The target is Golgi phosphoprotein 3 (GPP34) from Haloechinothrix: MMLAEDLLLLASDDDTGRRIGMNNLEYALAGALLIELVGLERVDVADDGDAAVRLTARDGAPPGEDFLAGILDTVAELDGRKPKDVILALSGVLATRLLDGLAERGVARADGDAPPAILPVSRWPSEDSTHEYDVRARLRRALLEDEEPDERTAALISLLAAIDAVPRLAEGVDRAAMRKRAKSIAEGQWATGRKARAIEEITAMVMVAALAPSMITESPKEV

The starting binder is a nanobody, numbered sequentially: QVQLQESGGGLVQAGGSLRLSCAASERDSSIAAMGWFRQAPGREREFLAQIQTDLGNTYYAESVKDRTTISRDNAKNTVYLEMNNLNADDTGIYFCAASRFYIVFDEDLYNYWGQGTQVTVSS

Structure prediction before any mutation:
């Protein structure tokens, strides 16, 4: 399961009554896809020393999925653009496209012309339900029990923190304490090397996109 | 090659409304979003609104969201901008633009541009 699919499934839990804005979810999903491509050595995060961070597409083997190849093509087309512009250009249809992939796995099901809806966990293949349980357990231990997160858990927490979505993960806890712990994880050195640096930089790009006041989404006026 | 043509500009009274149209010369399946920009005299061109062609999601600049509506008629390949409660600060050249990307606020990432239509708000 891709990092972006884990993030989408975490964001789809609304039992806390807190909503994620559609744009903010798209920005975080874009960040997760970029982190995946850094791990595949197809995207590089470069700091040119003037506080300007750039995303660069690298030559290599095809990512293996047409969806990821399309993301990579966009990164290549926007080489030299501000990182915020790359996040925005990737956004718009990511949740819908990821739901289609989850439907092929049996985690979601198409319902007429609407985008696929996530099925109750009891209907998932056992491998996928076990994975989701493990993801959520690791996040809870890192946020609530002070366990040091692994790289994937830290990436998920950092992306959720960048869009202020961490309080959605647990009811009945001090939300300020959860935000503080998530920020500490996002800023901490839980790993070294290229991928750890890329997670920090990409998370910062997502946060900048989420905070821009001129990028306001109006949902269809069905409310 | 898509060509964009704005119409509906002209003189409008303060407190009034405008409705601009942008007709595309042909359907281009690579276009993901269409939007409106304006340029007031002596100022930089600013984003106003965009609509995603197939999804219908809309995005608005904060400064105009309360009085602005973007919409599309897919059968006519036409996008509309409606703006109410006009004042003198709304005077300028209004541009239609199209982009291959879904969420785009930077004018440099819009691939196709209309010629622009003048809107003048008088009191």
């Amino acid at each position: 399961m891709m990092l972006a699919e884990d993030l989408l499934l975490l964001a789809s839990d609304d039992d806390t009554g807190r909503r994620i804005g559609m744009n903010n979810l798209e920005y975080a999903l874009a960040g997760a896809l970029l982190i995946e491509l850094v791990g595949l050595e197809r995207v590089d995060v470069a700091d040119d020393g003037d506080a300007a961070v750039r995303l660069t597409a690298r030559d290599g083997a095809p990512p293996g999925e047409d969806f990821l190849a399309g993301i990579l093509d966009t990164v290549a087309e926007l080489d030299g653009r501000k990182p915020k512009d790359v996040i925005l250009a990737l956004s718009g249809v990511l949740a819908t496209r990821l739901l289609d992939g989850l439907a092929e796995r049996g985690v979601a099901r198409a319902d007429g012309d609407a985008p696929p809806a996530i099925l109750p966990v009891s209907r998932w293949p056992s491998e996928d339900s076990t994975h989701e349980y493990d993801v959520r357990a690791r996040l809870r231990r890192a946020l609530l029990e002070d366990e040091e997160p692994d790289e994937r858990t830290a990436a998920l927490i950092s992306l959720l923190a960048a869009i202020d979505a961490v309080p959605r993960l647990a009811e009945g806890v001090d939300r300020a304490a959860m935000r503080k712990r998530a920020k500490s994880i996002a800023e901490g050195q839980w790993a070294t090397g290229r991928k750890a640096r890329a997670i920090e930089e990409i998370t910062a790009m997502v946060m900048v996109a989420a905070l821009a006041p001129s990028m306001i989404t109006e949902s269809p006026k069905e409310v | 090659q898509v060509q964009l043509q704005e119409s509906g500009g002209g003189l409008v009274q303060a407190g009034g409304s405008l409705r601009l149209s942008c007709a595309a010369s042909e359907r281009d399946s690579s276009i993901a979003a269409m939007g409106w920009f304006r340029q007031a005299p002596g100022r930089e061109r600013e984003f106003l609104a965009q609509i995603q062609t197939d999804l219908g999601n809309t995005y608005y600049a904060e400064s105009v969201k309360d009085r602005t509506t973007i919409s599309r008629d897919n059968a006519k390949n036409t996008v509309y901008l409606e703006m109410n409660n006009l004042n003198a600060d709304d005077t300028g050249i209004y541009f239609c633009a199209a982009s291959r990307f879904y969420i785009v606020f930077d004018e440099d990432l819009y691939n196709y541009w209309g010629q622009g239509t003048q809107v003048t708000v008088s009191s």

All structures and binding changes described here are computational predictions, not experimental observations.

The first mutant changes the binder's Tyr59 to Leu and Leu109 to Lys. Tyr59, in CDR2, hydrogen-bonds to target Asn23, while Leu109, in CDR3, rests against target Arg81 and Asp85. Predicted binding is greatly reduced, and no reliable bound arrangement emerges. Losing the hydroxyl or placing a positive charge beside Arg81 may be responsible. The starting design remains the current lead.

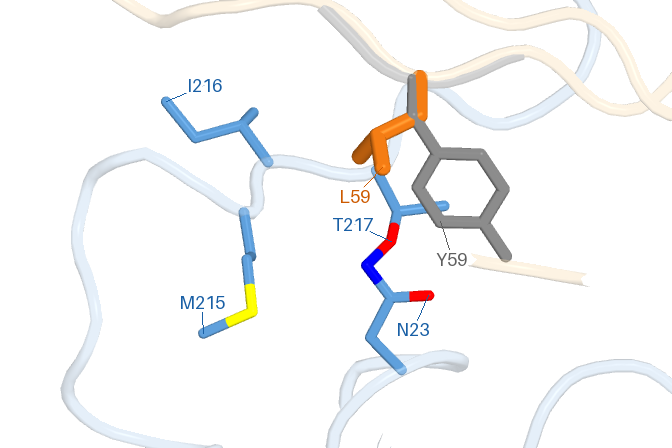
Tyr59 to Leu, overlaid on the earlier pose near target Asn23 and Ile216, with the old side chain gray, the new one orange and target residues blue. Dashes in these pictures mark polar contacts in a single prediction; the text goes by what most predictions agree on, which may be fewer bonds.

Leu55 to Glu and Phe101 to Arg alter two hydrophobic residues: Leu55 touches target Val93, and Phe101 sits among target Thr74, Glu77, Leu78 and Ala89. The pair is predicted to be strongly deleterious. The new contacts are uncertain, but burying charges against these partly nonpolar surfaces is probably costly, even with Glu77 nearby.

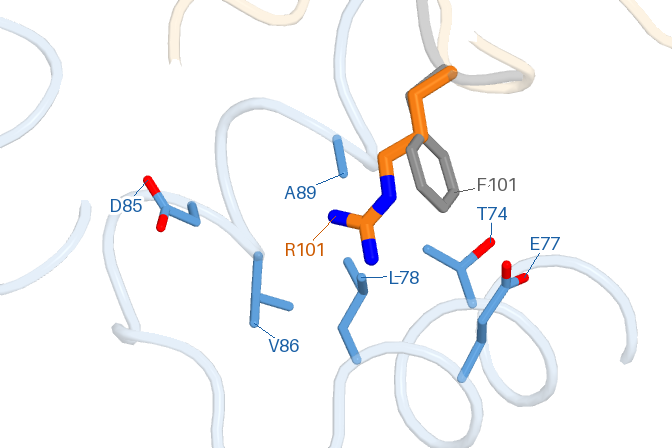
Phe101 to Arg, overlaid near target Thr74, Glu77, Leu78 and Ala89.

Next come Thr58 to Ile, Arg100 to Ser, Asp108 to Lys and Leu109 to Val. Thr58 grazes target Thr217 and Glu218, Arg100 forms a salt bridge with target Glu77, and Asp108 and Leu109 both meet target Arg81. This combination is expected to hurt badly. Serine cannot keep the salt bridge, and lysine may repel Arg81.

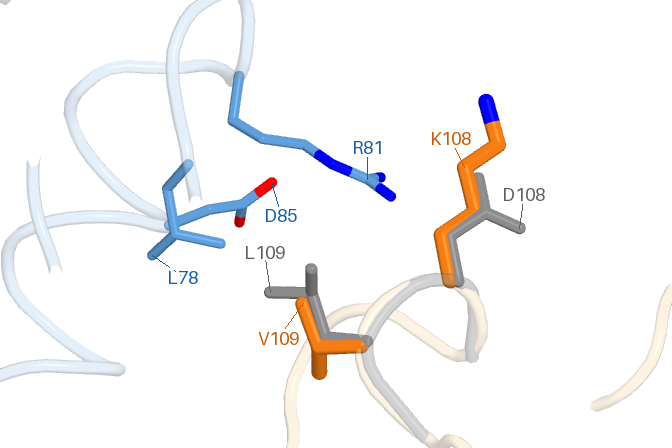
Leu109 to Val and Asp108 to Lys, overlaid near target Arg81 and Asp85.

Another mutant combines Tyr59 to Leu, Phe101 to Leu, Tyr102 to Asp and Leu109 to Phe. Tyr102 lies over target Gly92 and Val93, while its neighbor Phe101 covers target Ala89. Predicted binding is sharply reduced. Removing three aromatic rings plausibly strips away much of the packing surface, though the individual effects cannot be separated.

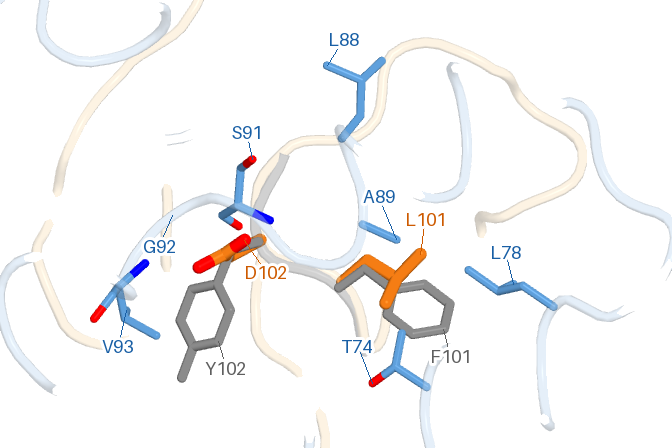
Phe101 to Leu and Tyr102 to Asp, overlaid near target Leu78, Ala89 and Val93.

Phe105 to Trp enlarges a residue touching target Leu88, and Leu109 to Val shortens the one beside target Arg81 and Asp85. Together they are predicted to be very harmful. Both positions stay hydrophobic, so a mismatch of shape seems likelier than one of polarity.

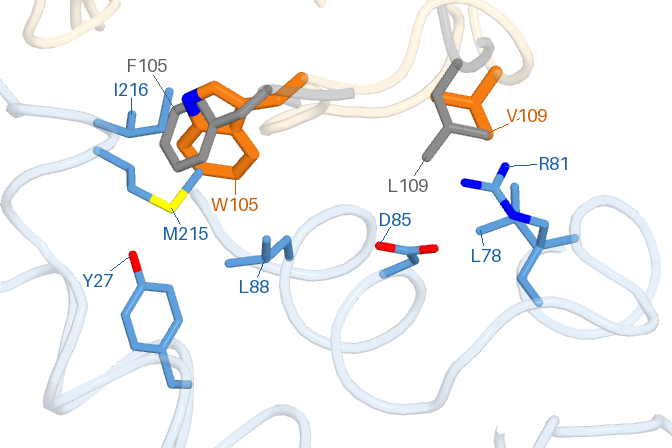
Phe105 to Trp and Leu109 to Val, with target Arg81, Asp85 and Leu88.

Tyr59 to Met and Leu109 to Tyr revisit the contacts with target Asn23, Arg81 and Asp85. The substitutions are predicted to diminish binding greatly. Methionine cannot reproduce tyrosine's ring or hydroxyl, and a hydroxyl at binder position 109 may fit poorly, but there is no dependable complex to settle this.

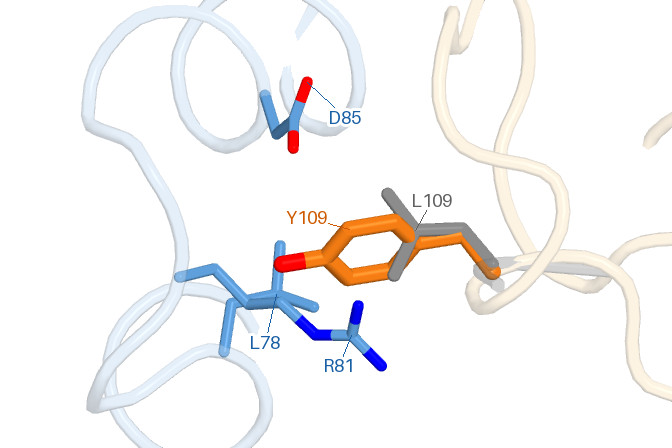
Leu109 to Tyr, overlaid near target Leu78, Arg81 and Asp85.

Within CDR3, Tyr102 to Leu and Ile103 to Val trim adjacent residues that together cover target Leu88, Ser91, Gly92 and Val93. The trimming is expected to hurt considerably. Glycine has no side chain to offer, so the binder may need to supply the bulk around Gly92.

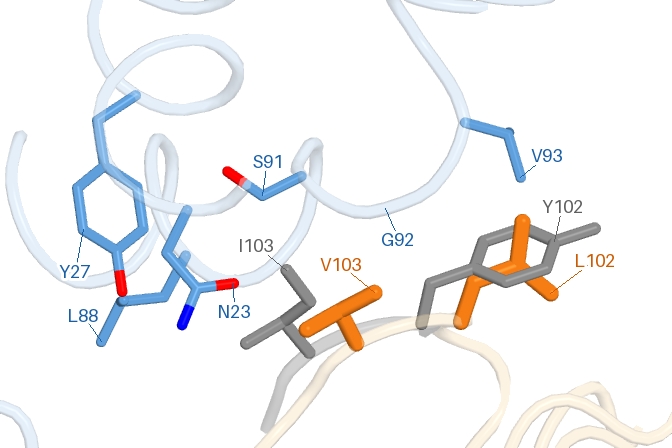
Ile103 to Val and Tyr102 to Leu, with target Leu88, Gly92 and Val93.

Tyr59 to Ser, Arg100 to Leu, Phe105 to Ile and Leu109 to Gln replace partners of target Asn23, Glu77, Leu88 and Arg81, respectively. This mutant is predicted to be highly deleterious, probably because it gives up a salt bridge and aromatic packing at once.

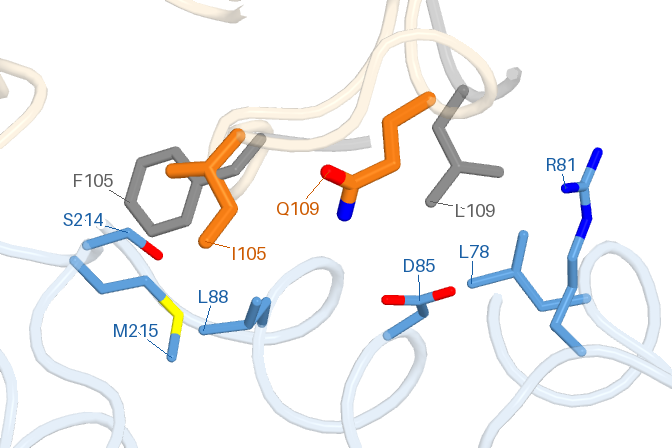
Leu109 to Gln and Phe105 to Ile, overlaid near target Arg81, Asp85 and Leu88.

Asp106 to Arg comes with Leu109 to Phe. Asp106 sits close to the similarly charged target Asp85, which Leu109 touches. Predicted binding is much reduced, with no well-defined docking position. Reversing the charge might have relieved a repulsion, so the old contacts do not explain this result.

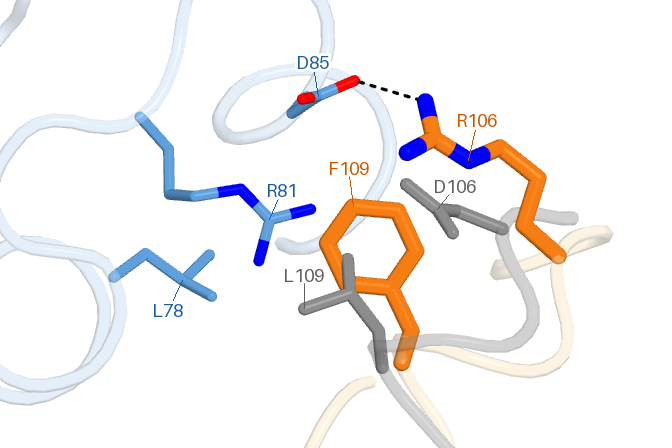
Leu109 to Phe and Asp106 to Arg, with target Leu78, Arg81 and Asp85.

Ser29 to Pro, Asp54 to Glu and Glu107 to Asp now accompany Leu109 to Phe. Of the old residues, only Leu109 steadily touches the target, at Arg81 and Asp85. Predicted binding is improved, and this mutant becomes the current lead, carrying all four substitutions forward.

Glu54 meets target Val93 and forms a salt bridge with target Arg97, presumably thanks to its longer side chain. Phe109 keeps the old contacts and adds target Leu78. Pro29 and Asp107 make no lasting contact, while the unchanged Tyr102 gains a backbone hydrogen bond with target Ala89 and packing against Ala89 and Ser91. Greater reach at positions 54 and 109 may explain the gain, but neither is tested alone, and Phe109 also appears in two mutants predicted to bind far worse.

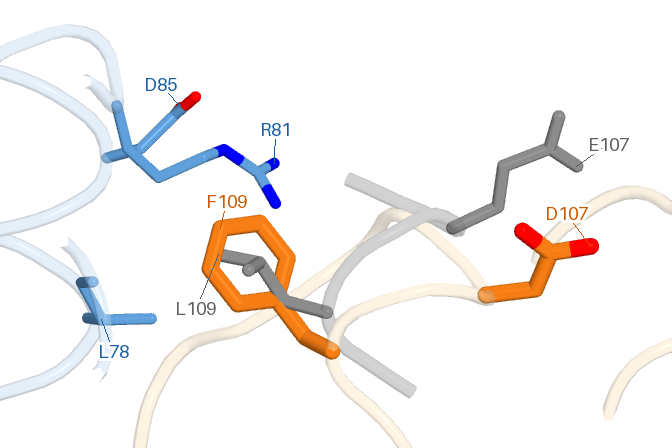
Leu109 to Phe and Glu107 to Asp, with target Leu78, Arg81 and Asp85.

On this background, Tyr59 to Ser and Phe109 to Ser remove one ring from target Asn23 and another from target Leu78, Arg81 and Asp85. The change is predicted to be severely harmful. Serine is probably too short to fill either space.

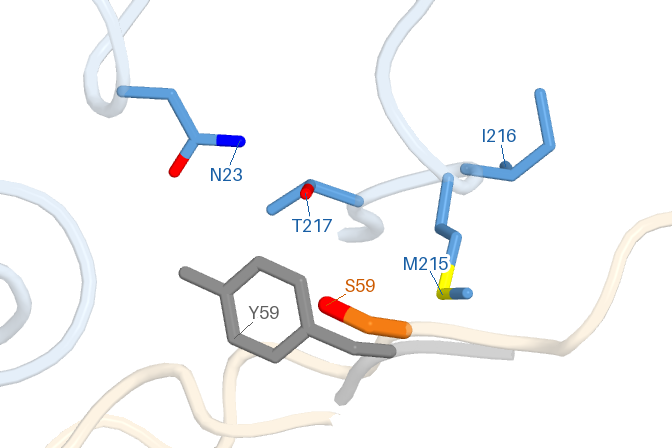
Tyr59 to Ser, with target Asn23, Met215 and Ile216.

The next mutant carries Gly56 to Glu, Ile103 to Leu, Phe105 to Met and Phe109 to Glu. In the current lead, Gly56 brushes target Pro220 and Lys221, Ile103 shares a backbone hydrogen bond with target Leu88, Phe105 touches target Met215, and Phe109 adjoins target Asp85. The set is predicted to diminish binding steeply. One plausible cause is Glu109, which trades a packing ring for a negative charge near Asp85.

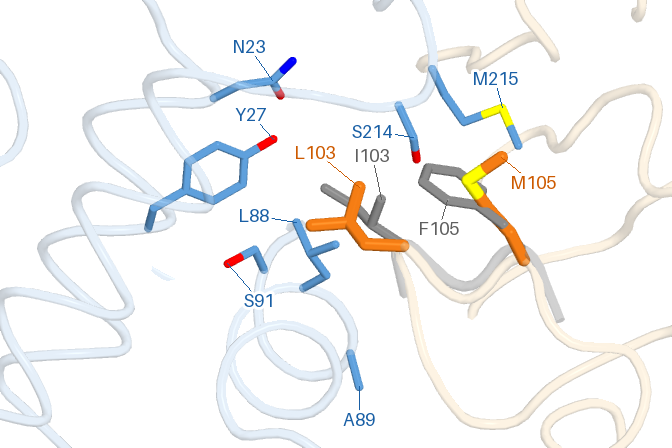
Ile103 to Leu and Phe105 to Met, overlaid near target Leu88, Ser91 and Met215.

Tyr102 to Val and Phe109 to Met affect the ring spanning target Ala89, Ser91, Gly92 and Val93 and the ring reaching target Leu78. The pair is expected to hurt substantially. Hydrophobicity alone apparently cannot replace a broad, flat side chain at one or both sites.

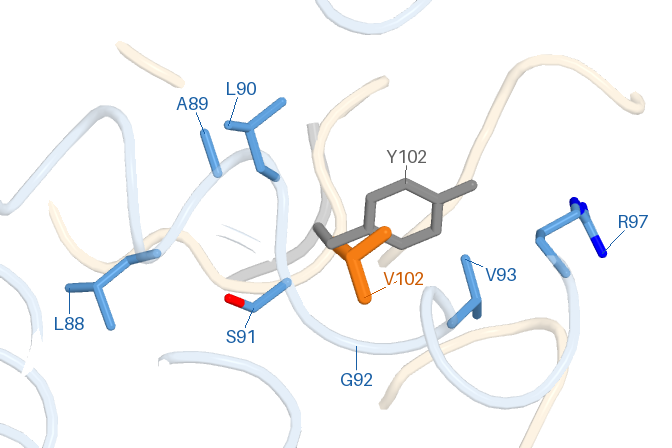
Tyr102 to Val, with target Ala89, Ser91, Gly92 and Val93.

Leu55 to Asn is paired with Asn111 to His. Leu55 lies against target Val93 and Pro115, whereas Asn111 only just reaches target Glu77. The substitutions are predicted to be beneficial, and both join the current lead. Asn55 hydrogen-bonds to the backbone of target Gly92, and His111 hydrogen-bonds to Glu77. An amide suits the accessible backbone of a glycine, and histidine reaches a little farther than asparagine, so either or both may contribute.

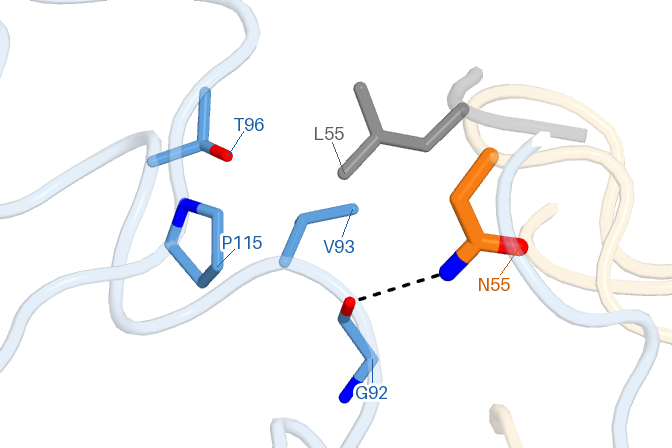
Leu55 to Asn, with target Gly92, Val93 and Pro115.

Asn55 to Thr, Tyr102 to Thr, Val104 to Tyr and Asp108 to Asn follow. Asn55 bonds to target Gly92, Tyr102 and Val104 both touch target Ala89, and Asp108 now forms a salt bridge with target Arg81. Predicted binding is greatly reduced. The lost ring and charge are likely contributors, and a bulky Tyr104 may crowd Ala89.

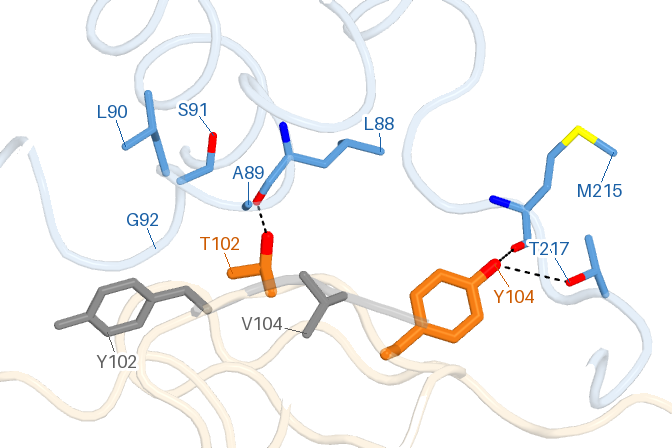
Tyr102 to Thr and Val104 to Tyr, with target Leu88, Ala89 and Gly92.

A further mutant combines Gly56 to Asp, Phe101 to Ile, Tyr102 to Ala and Phe105 to Leu. Gly56 has no stable partner and Phe105 only skims target Met215, while Phe101 and Tyr102 cover the surface around target Ala89. The combination is predicted to be strongly deleterious, most plausibly through loss of those two central rings.

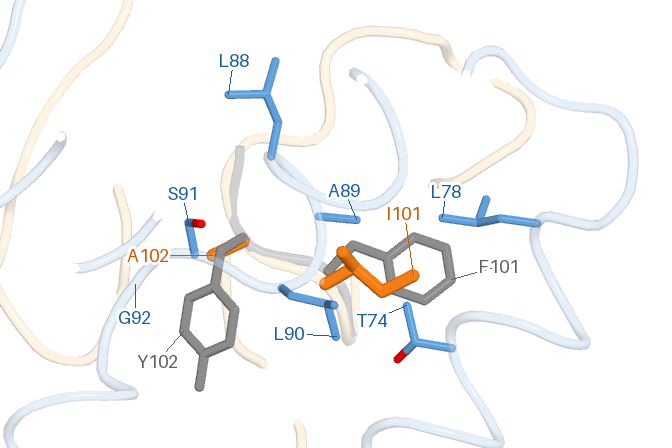
Tyr102 to Ala and Phe101 to Ile, overlaid near target Leu78, Ala89 and Gly92.

The best design overall carries Ser29 to Pro, Asp54 to Glu, Leu55 to Asn, Glu107 to Asp, Leu109 to Phe and Asn111 to His. Its predicted binding is greatly improved over the start, and its interface is modelled with confidence.

Its sequence is: QVQLQESGGGLVQAGGSLRLSCAASERDPSIAAMGWFRQAPGREREFLAQIQTENGNTYYAESVKDRTTISRDNAKNTVYLEMNNLNADDTGIYFCAASRFYIVFDDDFYHYWGQGTQVTVSS

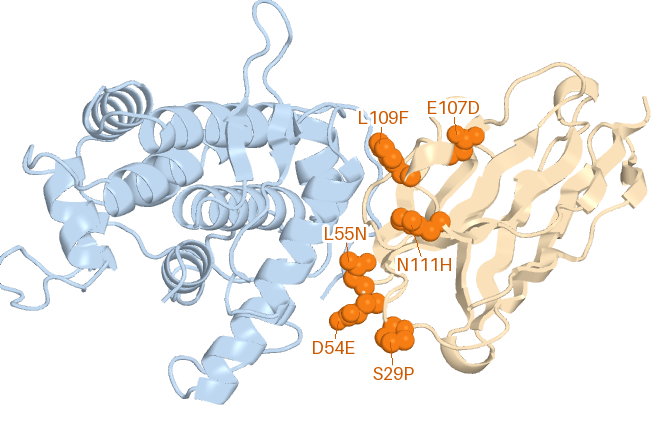
The final complex, with the target pale blue, the binder pale orange and the substituted side chains as orange spheres.

For this target, the predictions favor a hydrophobic, largely aromatic CDR3 core. Binder Phe101 and Phe109 meet target Leu78, Tyr102 covers the target from Ala89 to Val93, Ile103 touches target Tyr27 and Leu88, and Val104 touches Ala89. Backbone hydrogen bonds from Tyr102 and Ile103 appear to anchor the loop.

Around this core, they favor matched polar groups: binder Glu54, Arg100 and Asp108 opposite target Arg97, Glu77 and Arg81, with hydrogen bonds from Asn55 to target Gly92 and His111 to target Glu77. Binder Tyr59, which ends up against target Ile216, also seems worth keeping. The predictions disfavor shrinking the interface aromatics, putting charges in their place or removing salt-bridge partners. Because every mutant contains several substitutions, each preference for a single position remains an inference.